Antibody mutations at the surface of a PadR family regulator

This site on a PadR family transcriptional regulator from Alphaproteobacteria poses a mixed chemical problem: an antibody must accommodate exposed backbone near the N-terminus, hydrophobic side chains, and helices bearing both acidic and basic groups. All structures and binding outcomes here come from prediction rather than measurement.

Target sequence: MKRPVRITHSLVSLLDALSGAPAQWWHGYDLSKETGLKAGTLYPLLSRLESMGLLEARWSAPQANGRPPRHLYRLTSDGRVFVRDLIATSGAVRAT

Starting antibody Fv: VH: EVQLVQSGPEVKKPGASIKVSCRASGYTFTDYYMTWVRQAPGQGLEWMGWINPKYLLVNSAQKFQGRVTMTTDTSTSTAYMEVRSLRSDDTAVYYCARLPTPRHPSDTTDYWGQGTLVTVSS VL: DIVMTQSPLSLPVTLGQPASISCRSSRGLVNKYGDISLNWFQQRPGQSPRRLIHNVSNRDSGVPDRFSGSGSRTDFTLKISRVEAEDVGVYYCMQSSFYPHTFGQGTKVEIK

Predicted structure:
């Protein structure tokens, strides 16, 4: 039996940012800037949202200068519904 | 037909714990939050928190966040709420409820369990 | 926590006459999307609660049209246009715009 997880301020902040531009593919750096979350908090949350089916990830196209592709993130359709319901019922970030 | 059937009343001593069950039928259990509300005798309603059974996410009032655990068993469509370290002021009727969601705006009906009286006395 | 204050706490009414219950929040209930999640619940004697009104003024399914809600920001009202015997019970306002969700103290409606 999986143990339920308490919703945190960091998770809500990330979901709020993603839902503000739901069609946008986000680089993690841009999400860090938008939310103020550091990499050590941000990337575990992105991974969790992806495992829940609320977020999709893809690699960007290879860059012309030979640099490796970047990981990009976006809410799935399930993710958009989930965030709408959660934020509409809560209204504000809650204390953990 | 949506139904929420709760476990029967219990008498507990201070310091014990209680786990109230709420068995759901007539809908897809994982599609809705399950909310817990309590009511001390002769008093008003108090929101305790909710669980999202699809994603196993919980949110609860701060006053409960050290003593209350909300869980589900999806195979039996049952929600559970446990209060540890019971005190006399935890004496109340405990309700589970499936409240409407804005993602289903045409379905505005709430459904409540029958309530579970928990009496904490020495 | 947002405090929800109801008045009156006890409301004796005459059958067929209107009744009005006031609810005031300790802060504004408008969320970032411009919505107000202010709800009204009824609890008949010996029964579980039932929601009557959501989002200030929207009647829930199966709720008689003699129940209406109104209000804005911090001040909200539930009205019963013509009280019936089945309306006896305790009425609660509840905000779900912010966590934790909070109820008013309740208003006990009784027939004179």
């Amino acid at each position: 039996m999986k143990r339920p997880v308490r919703i945190t301020h960091s998770l809500v902040s990330l979901l709020d940012a993603l839902s503000g531009a739901p069609a946008q593919w986000w680089h993690g750096y841009d999400l860090s800037k938008e939310t103020g979350l550091k990499a050590g908090t941000l990337y575990p949350l992105l991974s969790r949202l992806e495992s829940m089916g609320l977020l999709e990830a893809r690699w960007s196209a290879p860059q012309a200068n030979g640099r490796p592709p970047r990981h990009l993130y976006r809410l799935t359709s399930d993710g958009r519904v989930f965030v709408r319901d959660l934020i509409a019922t809560s209204g504000a970030v809650r204390a953990t | 037909e949506v139904q929420l059937v709760q476990s029967g009343p219990e008498v507990k001593k201070p310091g014990a714990s209680i786990k109230v069950s709420c068995r759901a039928s007539g809908y897809t259990f994982t599609d809705y939050y399950m909310t817990w509300v309590r009511q001390a005798p002769g008093q008003g309603l108090e929101w305790m928190g909710w669980i999202n059974p699809k994603y196993l996410l919980v949110n609860s009032a701060q006053k409960f966040q050290g003593r209350v655990t909300m869980t589900t068993d999806t195979s039996t469509s049952t929600a559970y709420m446990e209060v540890r370290s019971l005190r006399s002021d935890d004496t109340a009727v405990y309700y589970c409820a499936r409240l409407p969601t804005p993602r289903h705006p045409s379905d505005t009906t709430d459904y409540w369990g029958q309530g579970t009286l928990v009496t904490v006395s020495s | 926590d947002i405090v929800m204050t109801q008045s009156p706490l006890s409301l004796p009414v005459t059958l067929g006459q209107p009744a009005s219950i006031s609810c005031r929040s300790s802060r504004g209930l408008v969320n970032k999307y411009g919505d107000i999640s202010l709800n009204w619940f009824q609890q008949r004697p010996g029964q579980s609660p039932r929601r009557l009104i959501h989002n200030v003024s929207n009647r829930d399914s199966g709720v008689p049209d003699r129940f209406s809600g109104s209000g804005s920001r911090t001040d909200f009202t539930l009205k019963i246009s013509r009280v019936e015997a089945e309306d006896v019970g305790v009425y609660y306002c509840m905000q779900s715009s912010f966590y934790p969700h909070t109820f008013g103290q309740g208003t006990k409606v009784e027939i004179k």

The prefixes H: and L: mark the heavy and light chains, unprefixed residues belong to the target, and numbering is sequential along each chain. Initially, CDR-H2 pairs with the backbone of Val5 and Ile7 and covers Met52 and Phe82. CDR-H3 meets Asp85, while the light chain reaches Asp16, Ile87, Thr89 and Ser90. Each mutant is compared with the parent sequence, the best design so far.

1. L:N31S shortens a CDR-L1 residue that grazes Gly91. In silico, the mutant's affinity is on par with that of the parent sequence, which is retained. The serine makes no lasting contact, suggesting that little is at stake here.

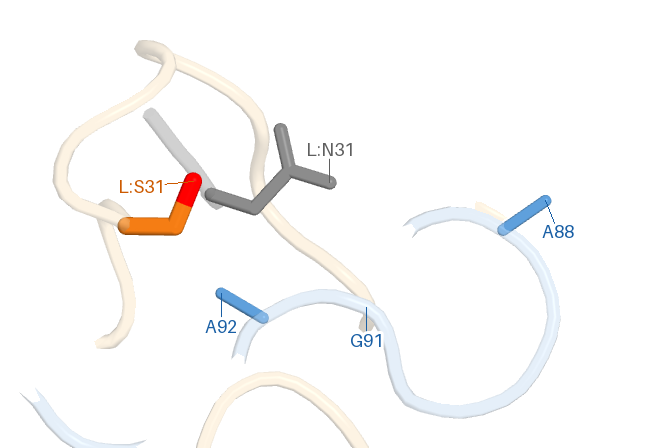
L:N31S near Ala88, Gly91 and Ala92, with the old side chain gray, the new one orange and target residues blue. These views use one predicted model apiece and draw its polar contacts as dashes; the text goes by what most predictions agree on, which may be fewer bonds.

2. H:P100T/H:P102F/L:Y99L alters both CDR3 loops. H:Pro100 has no stable contact, H:Pro102 brushes Arg84, Asp85 and Ala88, and L:Tyr99 rests on Ser90. The predicted consequence is preserved binding, and the parent sequence stays. The pose shifts: H:Phe102 meets Asp85 and L:Leu99 adds Ile7, but H:Trp50 loses Ile7 and Leu86. Gains and losses may cancel.

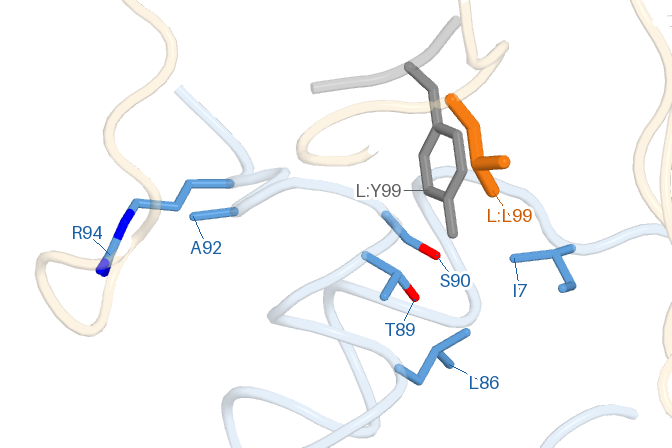
L:Y99L with Ile7, Leu86, Thr89 and Ser90.

3. H:V58F enlarges a CDR-H2 residue that lies against Pro4 and Arg6 and pairs with the backbone of Val5 and Ile7. The mutation is expected to raise affinity and is carried forward. Phenylalanine keeps these contacts and adds packing against Val5, while H:Asn59 gains hydrogen bonds to Arg6 and the Ile7 backbone. The ring may seat this segment more snugly in this background.

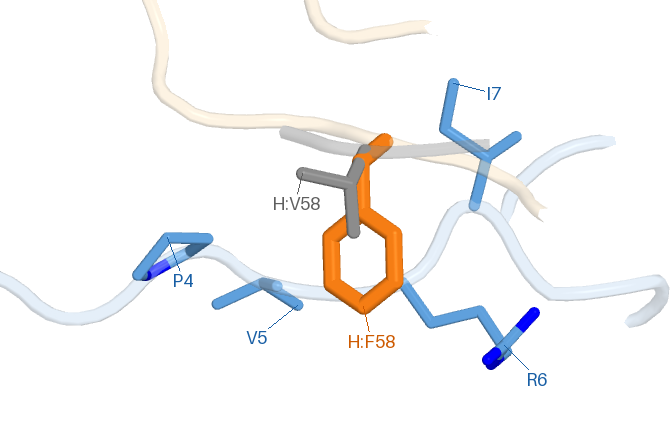
H:V58F beside Pro4, Val5, Arg6 and Ile7.

4. H:F58K puts a positive charge in place of the ring covering Pro4, Val5 and Arg6. The prediction is sharply reduced binding, so phenylalanine stays. Backbone pairing survives, but Val5 packing disappears, as do the hydrogen bonds from H:Asn59 and H:Ser60 to this segment. Repulsion between lysine and Arg6 is a likely cause.

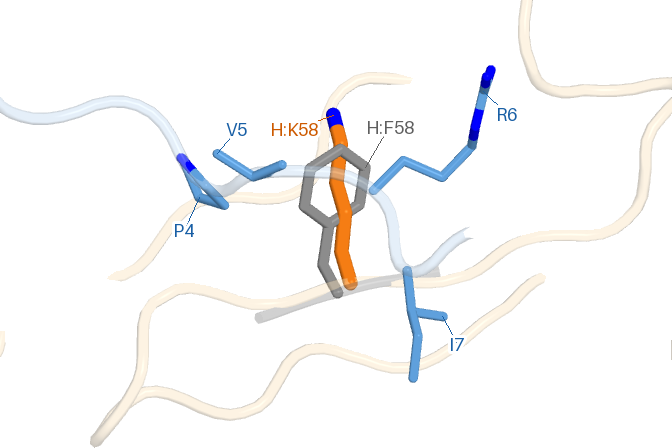
H:F58K beside Pro4, Val5, Arg6 and Ile7.

5. L:N31D/L:Y33F changes two CDR-L1 residues at Ile87, which the asparagine skims and the tyrosine packs against. Computed affinity declines relative to the parent sequence, and the pair is dropped. L:Phe33 still meets Ile87, L:Asp31 has no stable contact, and H:Asn59 loses its bond to the Ile7 backbone. The missing hydroxyl, the new charge or both could be responsible.

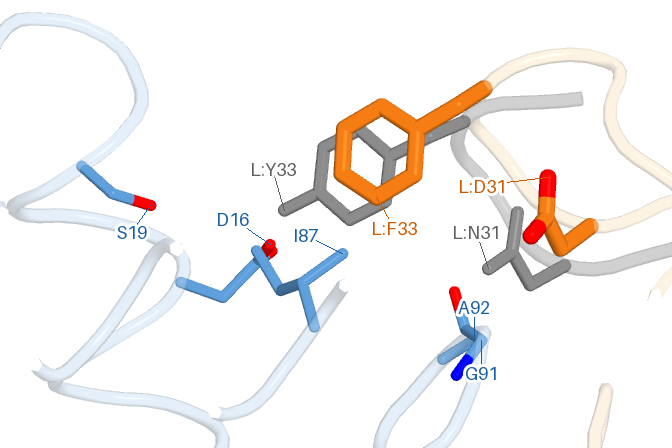
L:N31D/L:Y33F with Asp16, Ser19, Ile87 and Gly91.

6. L:N31D/L:S97N combines the same mutation near Ile87 with one at a CDR-L3 serine that lightly touches Ser90, Gly91 and Ala92. The modelled result is preserved binding, and neither is adopted. L:Asp31 grazes Ala95, and L:Asn97 grazes Gly91 through Val93. The H:Asn59 bond to Ile7 is again lost, so suspicion for the preceding decline shifts toward L:Y33F, although that mutation is not tested alone.

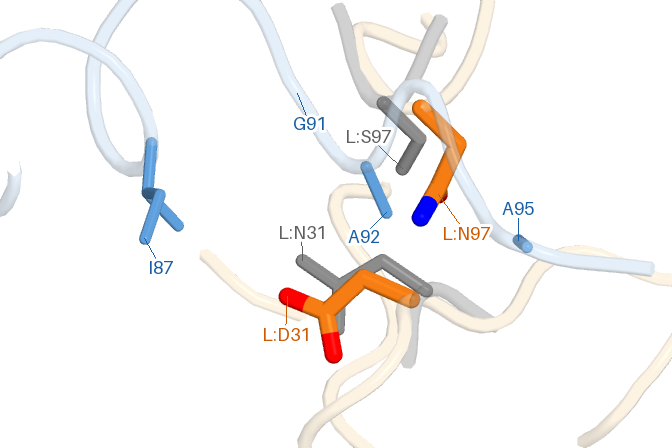
L:N31D/L:S97N with Ile87, Gly91, Ala92 and Ala95.

7. H:W50Y/L:Y99I replaces a CDR-H2 tryptophan lying on Thr89 and Ser90 and a CDR-L3 tyrosine lying on Ser90 and Ala92. The pair is expected to raise affinity and enters the parent sequence. H:Tyr50 keeps its partners and adds Ile7, while L:Ile99 retains only Ser90. Smaller side chains may fit better around Ser90, but their contributions cannot be separated.

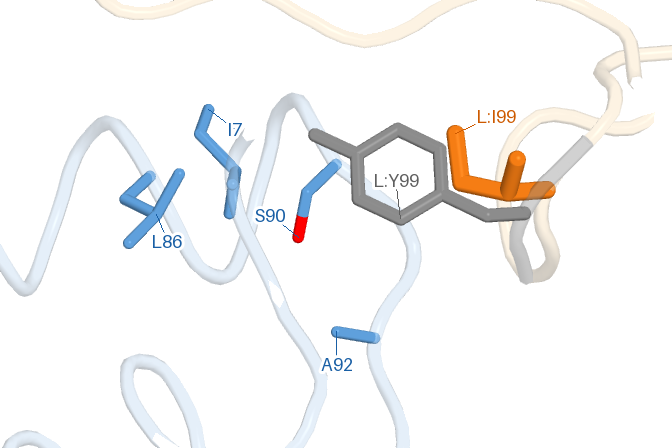
L:Y99I with Ile7, Leu86, Ser90 and Ala92.

8. H:L56F/H:N59G alters CDR-H2, where the leucine contacts Lys2, Pro4 and the Val5 backbone, and the asparagine hydrogen-bonds to Arg6 and the Ile7 backbone. The prediction is reduced binding, and both are discarded. H:Phe56 loses Pro4, and H:Gly59 only brushes Ile7. Poorer packing, lost hydrogen bonds and the flexibility of glycine may each contribute.

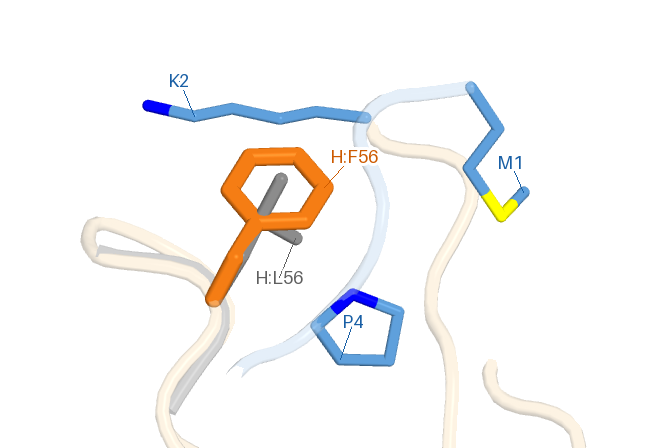
H:L56F with Met1, Lys2 and Pro4.

9. H:N52I/L:S37E/L:S97M changes three loosely engaged residues. H:Asn52 skims Phe82, L:Ser37 has no persistent contact, and L:Ser97 grazes Gly91 and Ala92. In silico, affinity improves, and this mutant becomes the parent sequence. H:Ile52 packs against Phe82, L:Glu37 meets Ala88, and L:Met97 pairs backbone to backbone with Gly91. H:Tyr50 gains a hydrogen bond to Thr89, and H:Asn59 trades its Ile7 bond for one to Ser90. Better burial of Phe82 and the new backbone bond are plausible contributors.

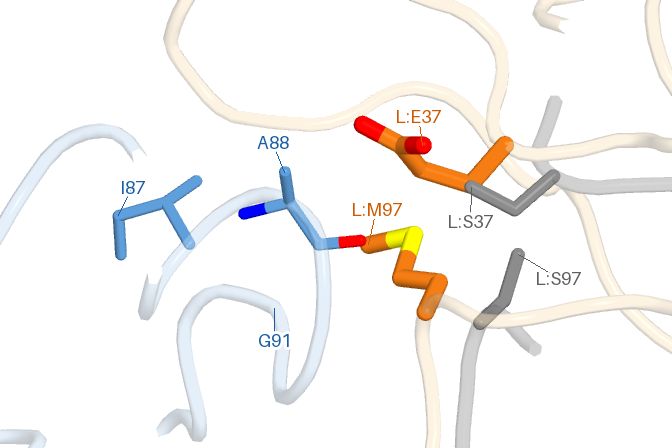
L:S37E/L:S97M with Ile87, Ala88 and Gly91.

10. L:D35E lengthens a CDR-L1 acid that forms a salt bridge with Arg84. The predicted consequence is preserved binding, and aspartate stays. Glutamate keeps the bridge, although H:Asn59 loses its Ser90 bond. The flexible arginine apparently accommodates either length.

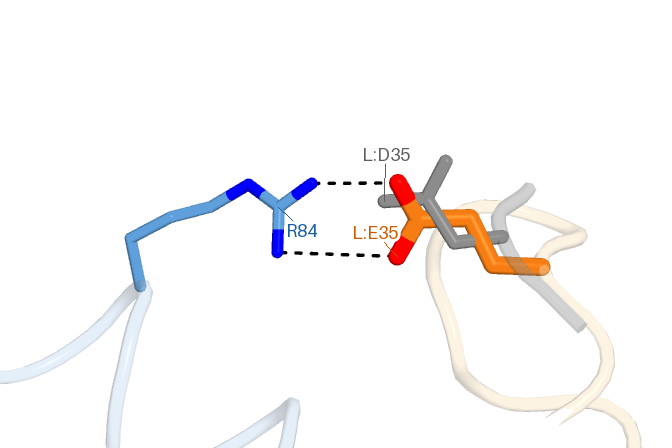
L:D35E beside Arg84.

11. L:D35E/L:E37S repeats that exchange at Arg84 and removes the glutamate resting on Ala88. It is expected to leave affinity intact, and the parent sequence stands. The bridge persists, while L:Ser37 scarcely reaches Ala88. Since L:D35E alone is neutral, L:Glu37 appears dispensable.

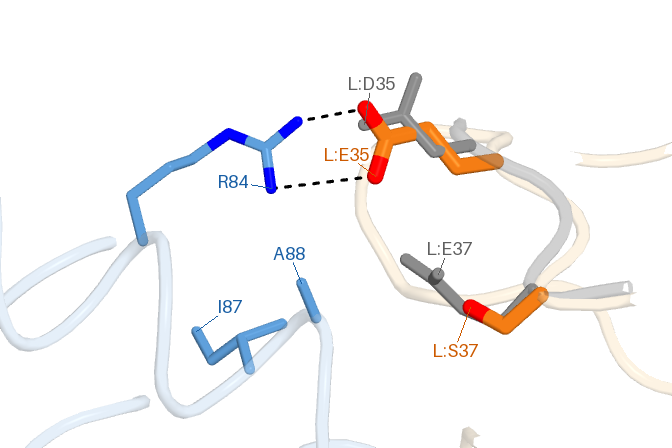
L:D35E/L:E37S with Arg84, Ile87 and Ala88.

12. H:T101I replaces a CDR-H3 threonine that packs against and hydrogen-bonds to Asp85. The prediction is essentially unchanged binding, so threonine remains. Isoleucine keeps the packing without the bond, and H:Arg103 gains a salt bridge to Asp85 that may compensate.

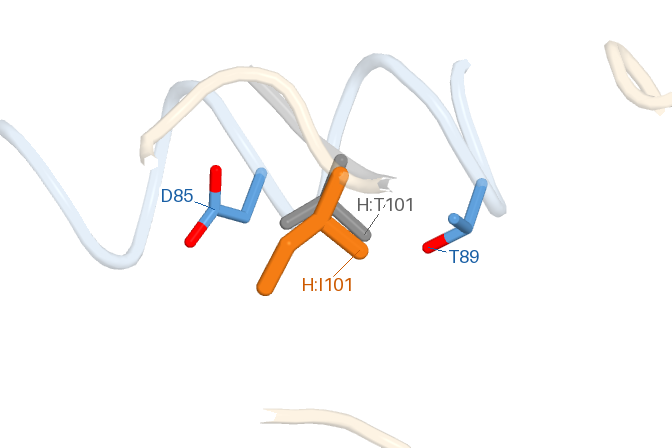
H:T101I with Asp85 and Thr89.

13. H:P102Y/H:H104Y replaces a CDR-H3 proline now lying against Arg84, Asp85 and Ala88, and a histidine without stable contact. Computed affinity is on par with the parent sequence, which is kept. H:Tyr102 gives up Ala88 and takes over a backbone hydrogen bond to Asp85 from H:Arg103, while H:Tyr104 remains unengaged. H:Lys54 and H:Arg103 gain salt bridges to Asp78, so contacts seem to be redistributed without net benefit.

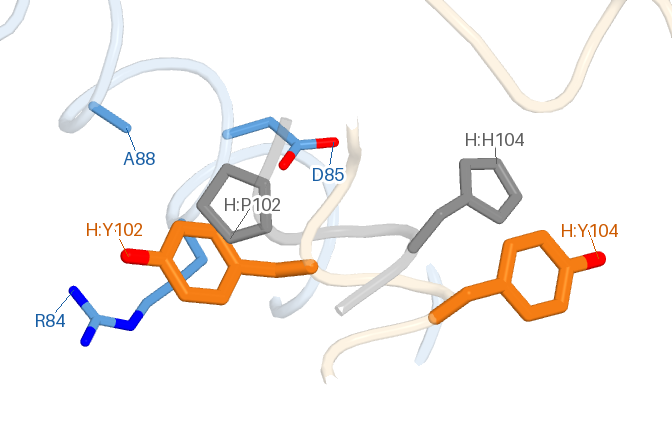
H:P102Y/H:H104Y with Arg84, Asp85 and Ala88.

14. H:F58V restores the original valine where the ring covers Pro4, Val5 and Arg6. The modelled consequence is preserved binding, and phenylalanine is retained. Valine keeps the backbone pairing and Arg6 contact but loses the other packing, and H:Tyr50 loses Ile7. The contacts do not explain why the ring now matters less, though the intervening mutations may have made it redundant.

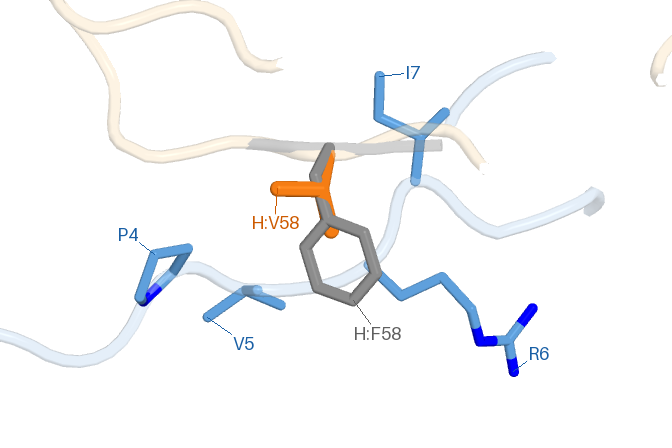
H:F58V beside Pro4, Val5, Arg6 and Ile7.

15. H:P102Y/H:S106L/L:D35E changes the proline on Arg84, Asp85 and Ala88, an unengaged CDR-H3 serine, and the acid paired with Arg84. The combination is expected to leave affinity intact and is not adopted. H:Tyr102 hydrogen-bonds to Arg84 and, through its backbone, to Asp85. L:Glu35 keeps the bridge, and H:Leu106 finds no partner. Lost Asp85 contacts from H:Thr101 and H:Arg103 may offset the gains.

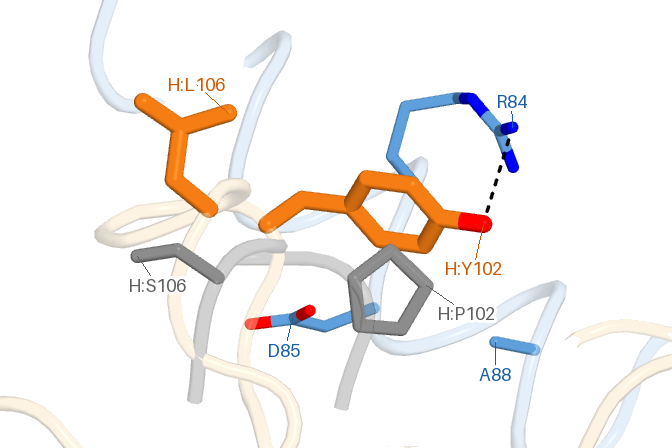
H:P102Y/H:S106L with Arg84, Asp85 and Ala88.

The best design is mutant 9, which carries H:W50Y/H:N52I/H:V58F/L:S37E/L:S97M/L:Y99I. Its interface is modelled with confidence, and its predicted binding is far better than that of the starting antibody.

Final sequence: VH: EVQLVQSGPEVKKPGASIKVSCRASGYTFTDYYMTWVRQAPGQGLEWMGYIIPKYLLFNSAQKFQGRVTMTTDTSTSTAYMEVRSLRSDDTAVYYCARLPTPRHPSDTTDYWGQGTLVTVSS VL: DIVMTQSPLSLPVTLGQPASISCRSSRGLVNKYGDIELNWFQQRPGQSPRRLIHNVSNRDSGVPDRFSGSGSRTDFTLKISRVEAEDVGVYYCMQSMFIPHTFGQGTKVEIK

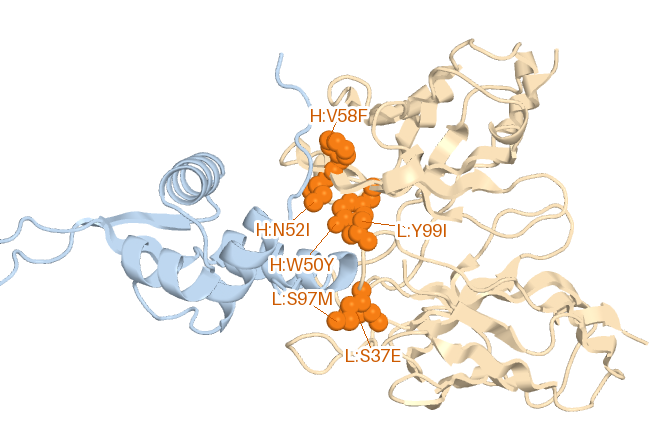
The final complex, with the target pale blue, the antibody pale orange and side chains that differ from the start as orange spheres.

The predictions favor a CDR-H2 that pairs with the backbone of Val5 and Ile7 through H:Leu56 and H:Phe58, while H:Ile52, H:Tyr55 and H:Leu57 cover the hydrophobic patch around Phe82. Position H:58 suits a nonpolar residue, with valine sufficient in the final background. Around Thr89 to Gly91, the favored residues are H:Tyr50, L:Ile99 and L:Met97, each supported only in combination with other mutations. Charged contacts complete the modelled interface: L:Lys32 meets Asp16, and either acid at L:35 meets Arg84. CDR-H3 tolerates several arrangements at Asp85, but added bulk there brings no predicted gain.

The change most clearly disfavored is lysine at H:58, beside Arg6. The predictions also argue against combining phenylalanine at H:56 with glycine at H:59, and against removing the L:Tyr33 hydroxyl alongside an aspartate at L:31.